# Minibinder edits against a bacterial alpha/beta hydrolase

The target was a bacterial alpha/beta hydrolase, possibly a single domain of it.

Target sequence: MENIKLISKGITCSAWYIPATTDKYMNSRGRPCVVMANGFGGTKDTGLLNFAEPLSKAGFDTFIFDYRGFGESGGFPRQNVSYKNQREDYHAAIAAVRSLPNIDRNRIALWGTS

Starting binder: MEFFEILSKNGNENLDISKLENLAKEILKKVLEYYGEIDYDFLESETEDYKIIRVPFKGEELIVFLEK

Backbone model:
Amino acid sequence: MENIKLISKGITCSAWYIPATTDKYMNSRGRPCVVMANGFGGTKDTGLLNFAEPLSKAGFDTFIFDYRGFGESGGFPRQNVSYKNQREDYHAAIAAVRSLPNIDRNRIALWGTS
Amino acid sequence: MEFFEILSKNGNENLDISKLENLAKEILKKVLEYYGEIDYDFLESETEDYKIIRVPFKGEELIVFLEK
Repeated sequence: MENIKLISKGITCSAWYIPATTDKYMNSRGRPCVVMANGFGGTKDTGLLNFAEPLSKAGFDTFIFDYRGFGESGGFPRQNVSYKNQREDYHAAIAAVRSLPNIDRNRIALWGTS
Repeated sequence: MEFFEILSKNGNENLDISKLENLAKEILKKVLEYYGEIDYDFLESETEDYKIIRVPFKGEELIVFLEK
């Protein structure tokens, strides 16, 4: 697991990058990646690793980040849910993932729960 | 737990949506099978910009979004 920082609208956000433990889905462009963040009030340390673990073992990279105002990410006010801001943060996370080595920029999936 | 709809659009390459749908289902399948779920059906829907694949899981839904 690697700690990565990304910038969303000038604010530093915190992420964990978890490479796959196998190359089952590796191709000439790299491995697919699943981008995750918690919903309202959650942070990357509250349970998303339960989904990242089976995905890493199956051959998927995972990228788990905190929205602005949450967890280890910067930004104020703290713990303020904003649909617009969180959408921006996801776009910044996708851009960060596409800059990583060995990730197939054509196979990035967004993970959600309800 | 809510999530945001996020685009993963590759503007400089052609996407094969059927391959991405298979990827999304494989992602969900690997999680479900790891936790011992054997009876599940994918729920598929679509917006102008996204393909959406959902599956019930432990009183919630697991969801994958694919940019068209």

All structures were predicted, and the binding outcomes were computed from their interfaces rather than measured.

## F4I/N10P/E26R

F4I/N10P/E26R was predicted to impair binding severely. In the starting design, binder Phe4 lay against target Tyr90, binder Asn10 grazed target Arg98, and binder Glu26 hydrogen-bonded to target Tyr25. Losing the ring or reversing the charge may have hurt, but the mutant could not be placed reliably.

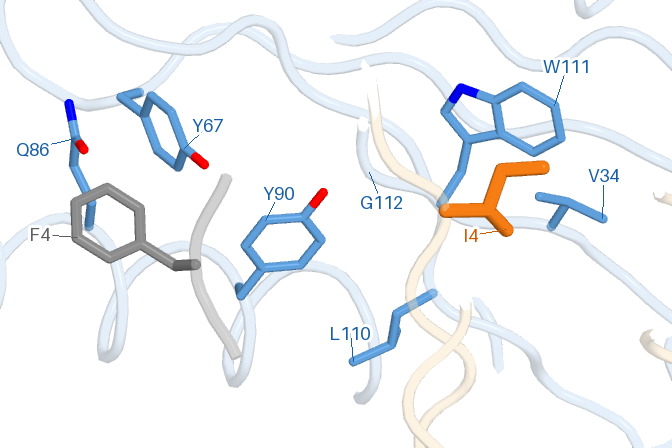
F4I overlaid on the earlier pose near target Tyr90 and Trp111, with the old side chain gray, the new one orange and target residues blue. In every panel, a dashed line is a polar contact in that particular model; some don't hold up in repeat predictions, and the text doesn't count them.

## L7R/E26D/F57Y

L7R/E26D/F57Y was less likely to bind, by the model, and its pose was uncertain. The shorter binder Asp26 might not reach target Tyr25. The other edits added charge near target Leu110 and a hydroxyl near target Phe51, both nonpolar residues.

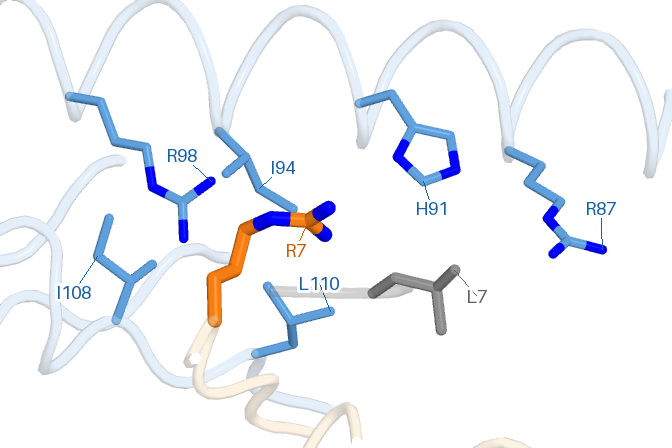
L7R overlaid on the earlier pose near target Arg87, Ile94 and Leu110.

## F3L/S8V/K30W

F3L/S8V/K30W was predicted to be damaging, with no dependable pose. Binder Phe3 had covered target Gly112 and Thr113, while binder Ser8 had no steady partner. K30W removed a like charge near target Lys24, but may have crowded target Ala58.

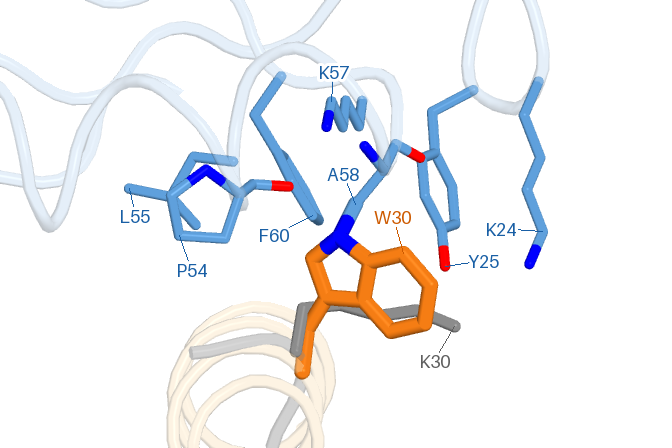
K30W beside target Lys24, Tyr25 and Ala58.

## K9M/L23I/Y50M

The model made K9M/L23I/Y50M far less likely to bind and gave no trustworthy complex. Of these binder residues, only Leu23 had steady contacts, with target Pro32, Phe60 and Arg107. Isoleucine branches closer to the backbone and may have fitted poorly, though the methionines could have disturbed the binder's fold.

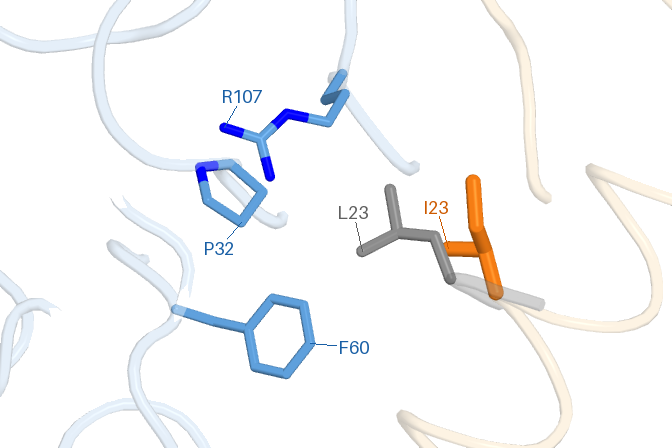
L23I among target Pro32, Phe60 and Arg107.

## E60F/E61Q/F65L

E60F/E61Q/F65L was predicted to improve binding and replaced the starting design as the parent sequence. In the binder's third strand, Glu60 had hardly reached the target, whereas phenylalanine rested against target Phe51 and Thr113, plausibly burying more nonpolar surface. Binder Gln61 and Leu65 kept their backbone hydrogen bonds to target Ser114 and Leu110, respectively, and the two leucines also packed together.

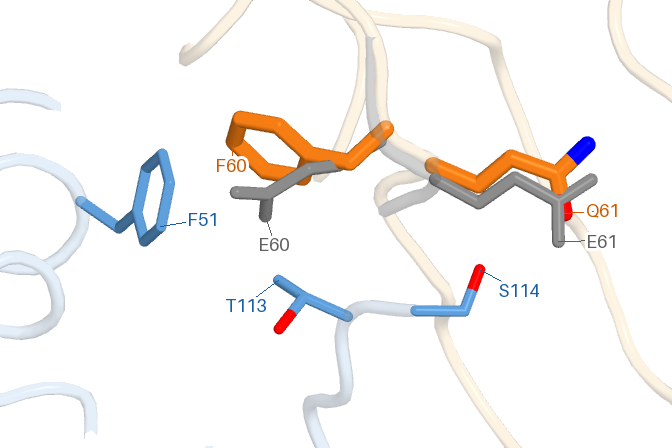
E60F/E61Q with target Phe51, Thr113 and Ser114.

## E5R/L7K/L23Q

E5R/L7K/L23Q was predicted to be highly damaging, leaving the placement unresolved. Binder Glu5 had hydrogen-bonded to target Tyr83, and binder Leu7 had touched target Tyr90 and Leu110. Making binder positions 7 and 23 polar probably weakened hydrophobic packing, and the new arginine may have repelled target Arg87.

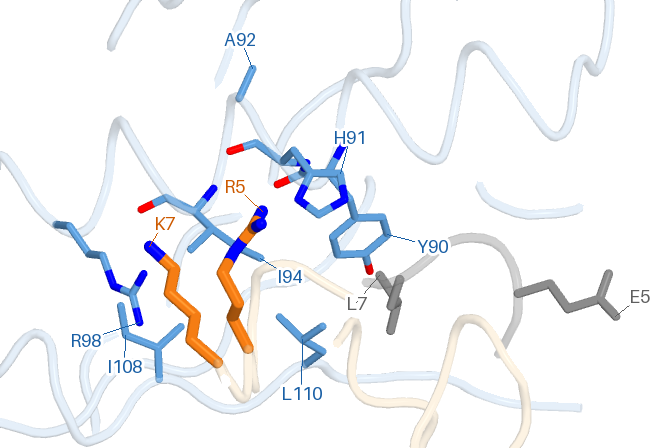
E5R/L7K overlaid on the earlier pose near target Tyr90, Ile94 and Leu110.

## F3I/E13Y/L23E

Predicted binding was sharply impaired by F3I/E13Y/L23E, and no reliable pose emerged. Binder Phe3 had contacted target Gly112, while binder Glu13 was peripheral. Burying glutamate against target Pro32 and Phe60 could have been costly, even with target Arg107 nearby.

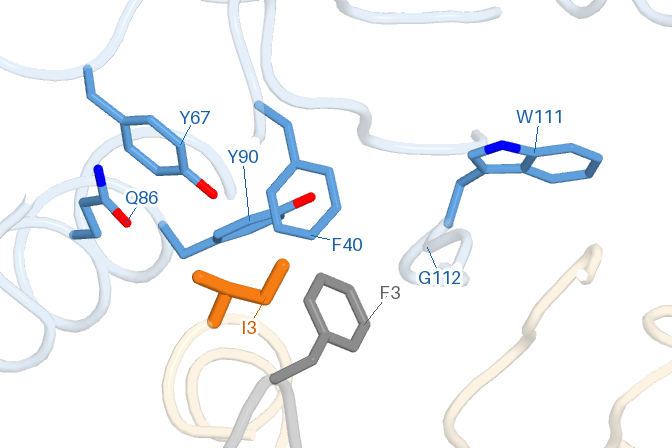
F3I overlaid on the earlier pose near target Tyr90, Trp111 and Gly112.

## I6P/Q61Y/L65F

I6P/Q61Y/L65F was predicted to be advantageous and became the parent sequence. Binder positions 61 and 65 retained their backbone pairing. Proline, which tends to disrupt helices, gave up the contact of binder Ile6 with target Tyr90, and binder Phe3 and Glu5 also lost packing. A new salt bridge between binder Asp49 and target Arg87 may have compensated, but no single edit could be credited.

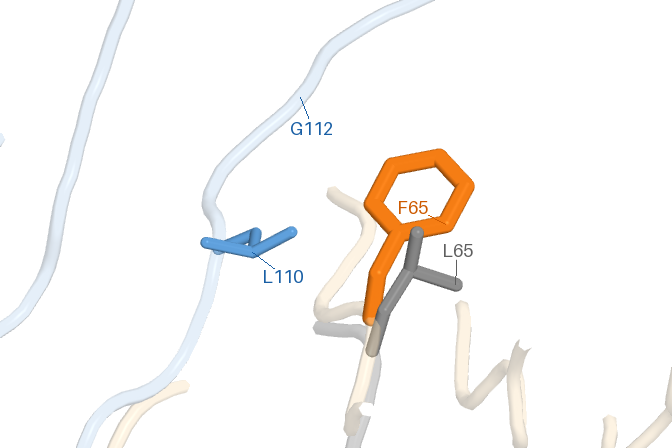
L65F beside target Leu110 and Gly112.

## V31A/F60W/F65L

V31A/F60W/F65L was much less likely to bind, by the model, and the pose shifted. Binder Val31 had contacted target Phe51, Leu55 and Trp111; alanine reached only Trp111. Binder Trp60 met target Ser114 instead of Phe51 and Thr113. Poorer coverage of this hydrophobic patch seemed the likeliest cause, since binder Leu65 preserved its contacts.

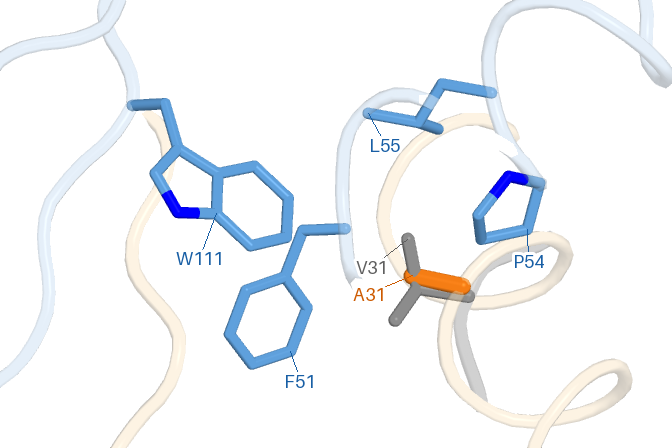
V31A facing target Phe51, Leu55 and Trp111.

## E13S/Y34D/L43F

E13S/Y34D/L43F was predicted to impair binding greatly. Binder Asp34 still touched target Pro54 but lost the tyrosine's hydrogen bond to target Glu53, and the two acids may have repelled each other. Binder Phe60 also left target Phe51, and binder Tyr35 lost its bond to the backbone of target Asn50. Binder positions 13 and 43 had no steady contacts before or after.

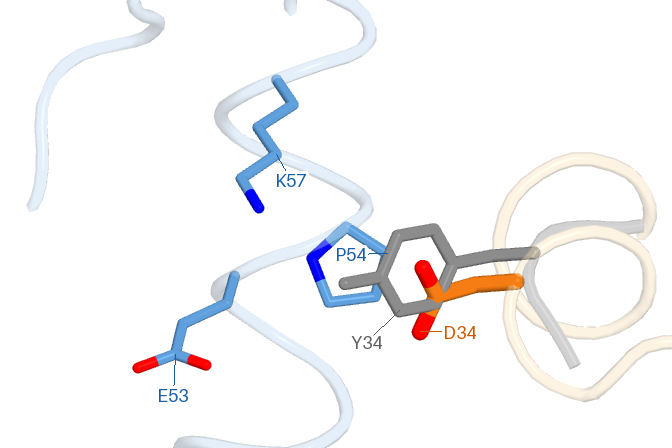
Y34D near target Glu53, Pro54 and Lys57.

## L23F/I27K/Y61N

Heavy damage to binding was predicted for L23F/I27K/Y61N, which had no convincing pose. Ile27, in the binder's second helix, had nestled among target Val34, Leu55, Phe60 and Trp111. Lysine probably suited that nonpolar pocket badly, although the larger ring at binder position 23 or the asparagine could have contributed.

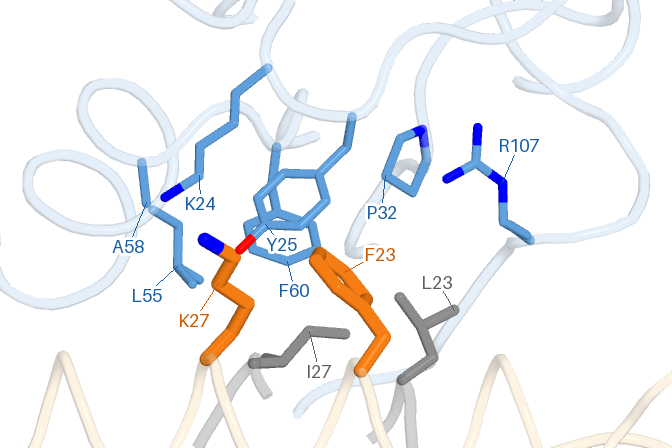
L23F/I27K overlaid on the earlier pose near target Pro32, Leu55 and Phe60.

## E26S/Y34K/L62I

With E26S/Y34K/L62I, the binder was far less likely to bind, by the model, and could not be positioned with confidence. The edits removed the side chains that hydrogen-bonded to target Tyr25 and Glu53, and reshaped one lying against target Phe51 and Trp111.

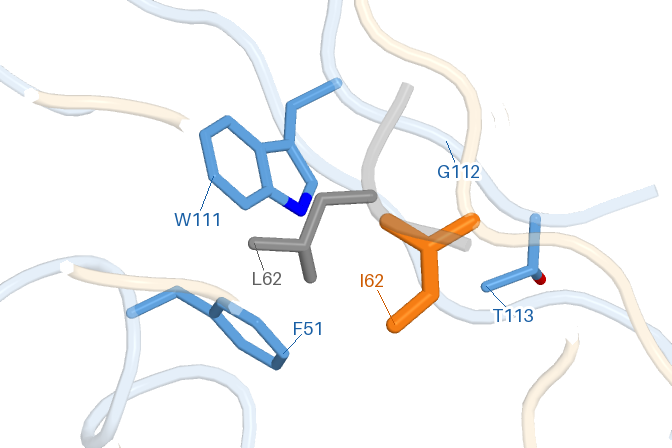
L62I beside target Phe51 and Trp111.

## F3E/L62I/I63V

F3E/L62I/I63V was predicted to be tolerated, without a gain, so the parent sequence stayed. Binder position 3 remained free of steady contacts, and binder Ile62 still met target Phe51 and Trp111. Binder Val63 kept its backbone bond to target Gly112 but lost target Thr113. This suggested that E26S or Y34K, more than L62I, had harmed the previous mutant.

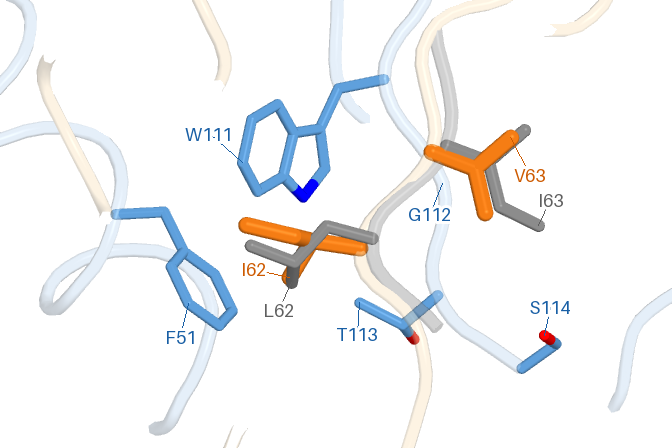
L62I/I63V along target Phe51, Trp111, Gly112 and Thr113.

## P6F/L20D/F65L

P6F/L20D/F65L was more likely to bind, by the model, and was carried forward as the parent sequence. Unlike proline, binder Phe6 reached target Tyr83. The pose shifted, bringing binder Phe3 onto target Tyr90 and binder Phe4 onto target Leu110 and Trp111. Binder Asp20 had no steady partner, and binder Leu65 kept its contacts. Renewed packing by the first helix may have outweighed the losses, which included the salt bridge to target Arg87.

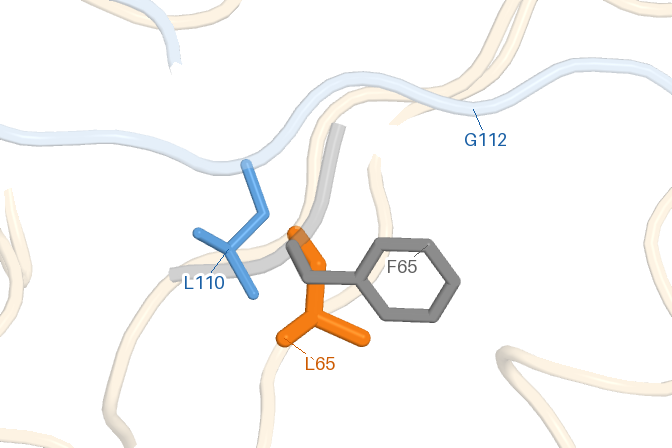
F65L beside target Leu110 and Gly112.

## L15Y/S18E/I63Y

L15Y/S18E/I63Y was predicted to impair binding. Binder Tyr15 still touched target His91 and Ile94, binder Glu18 traded target Arg107 for Ala109, and binder Tyr63 added a hydrogen bond to target Ser114. These contacts did not clearly explain the result, though binder Leu7 and Ile17 lost their hold on target Arg87 and Ile94, respectively.

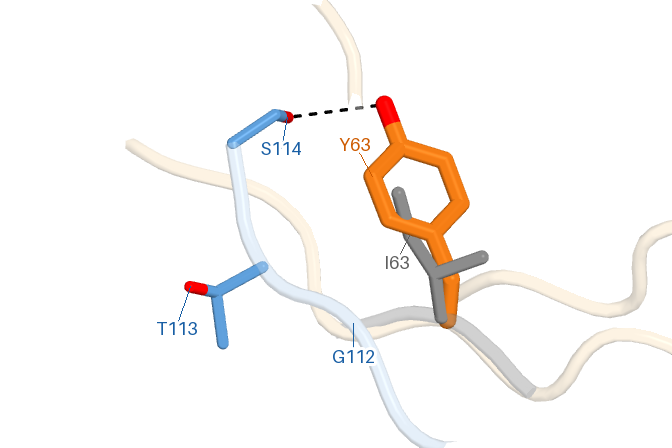
I63Y along target Gly112, Thr113 and Ser114.

## L7V/L23N/L28V

L7V/L23N/L28V was predicted to be severely damaging and yielded no reliable complex. The three binder leucines had rested against target Arg87, Arg107 and Trp111, respectively. The replacements may have lost that packing, and all favor helices less than leucine does.

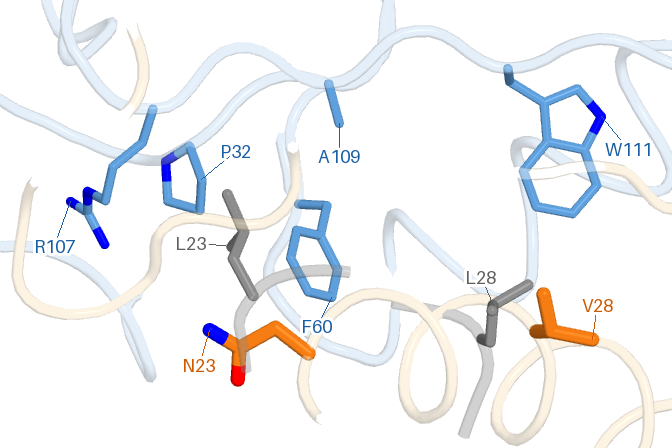
L23N/L28V near target Pro32, Arg107 and Trp111.

## F6I/Y61E/L65F

F6I/Y61E/L65F left predicted binding about unchanged and was not kept. Binder Ile6 extended from target Tyr83 to Gln86, Arg87 and Tyr90, while the strand's backbone bonds held. Binder Phe4, however, left target Leu110, Trp111 and Gly112, possibly cancelling the gain.

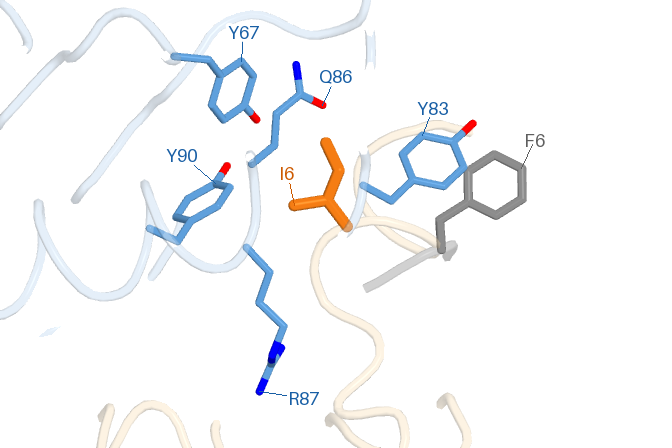
F6I, with the old binder overlaid on the new pose, near target Tyr83, Arg87 and Tyr90.

## F6M/Y34V/V64I

F6M/Y34V/V64I was about as likely to bind as the parent sequence, by the model, and did not replace it. Binder Met6 spread across target Tyr67, Tyr83, Gln86, Arg87 and Tyr90, but binder Phe4 again lost packing. Binder Ile64 stayed on target Trp111. Binder Val34 retained target Pro54 without bonding to target Glu53, suggesting that this bond was dispensable here.

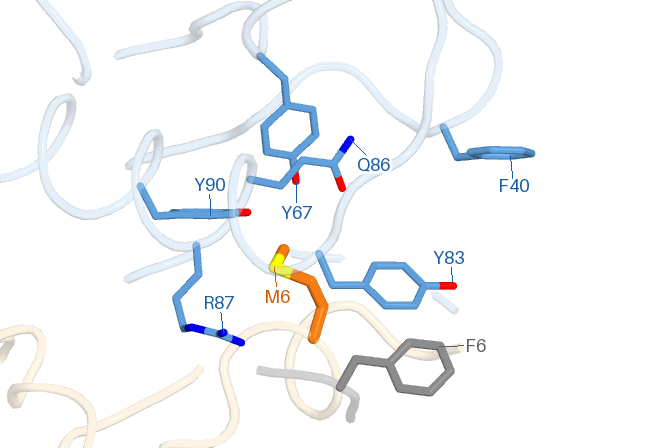
F6M among target Tyr67, Tyr83, Arg87 and Tyr90.

## The resulting design and what the predictions favor

The best design came from P6F/L20D/F65L and carried I6F/L20D/E60F/E61Y/F65L relative to the start. It was far more likely to bind than the starting binder, by the model, and its interface was predicted with confidence.

Final binder: MEFFEFLSKNGNENLDISKDENLAKEILKKVLEYYGEIDYDFLESETEDYKIIRVPFKGFYLIVLLEK

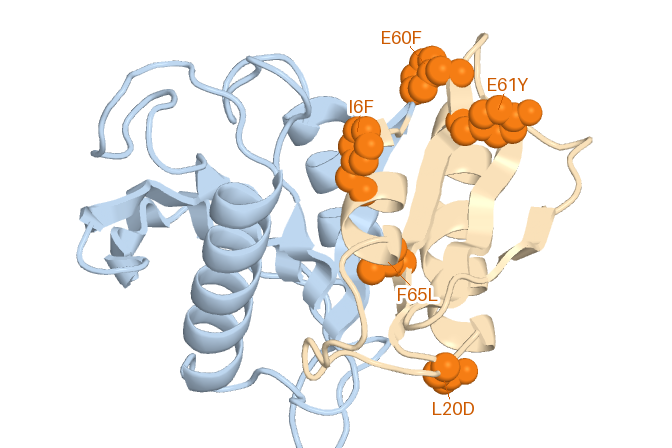
The final complex, with the target pale blue, the binder pale orange and side chains that differ from the start as orange spheres.

Because edits came in groups, preferences at single positions remained inferences. The predictions favored nonpolar side chains at binder positions 27, 28, 31, 60 and 62, covering the patch around target Phe51, Leu55 and Trp111. They also favored leucine at binder position 23 and glutamate at 26, since every mutant replacing either fared worse.

Binder positions 61, 63 and 65 paired with target Ser114, Gly112 and Leu110 through the backbone and accepted some variety, including leucine or phenylalanine at 65. Phenylalanine, isoleucine or methionine at binder position 6 suited the helix around target Tyr83, and tyrosine or valine at binder position 34 suited target Pro54.

The predictions argued against charge at binder positions 27 and 34, shrinking Val31, enlarging binder Phe60 to tryptophan, and replacing Leu7 with a basic or shorter residue. Extra contacts at one position did not ensure a predicted gain when packing was lost elsewhere.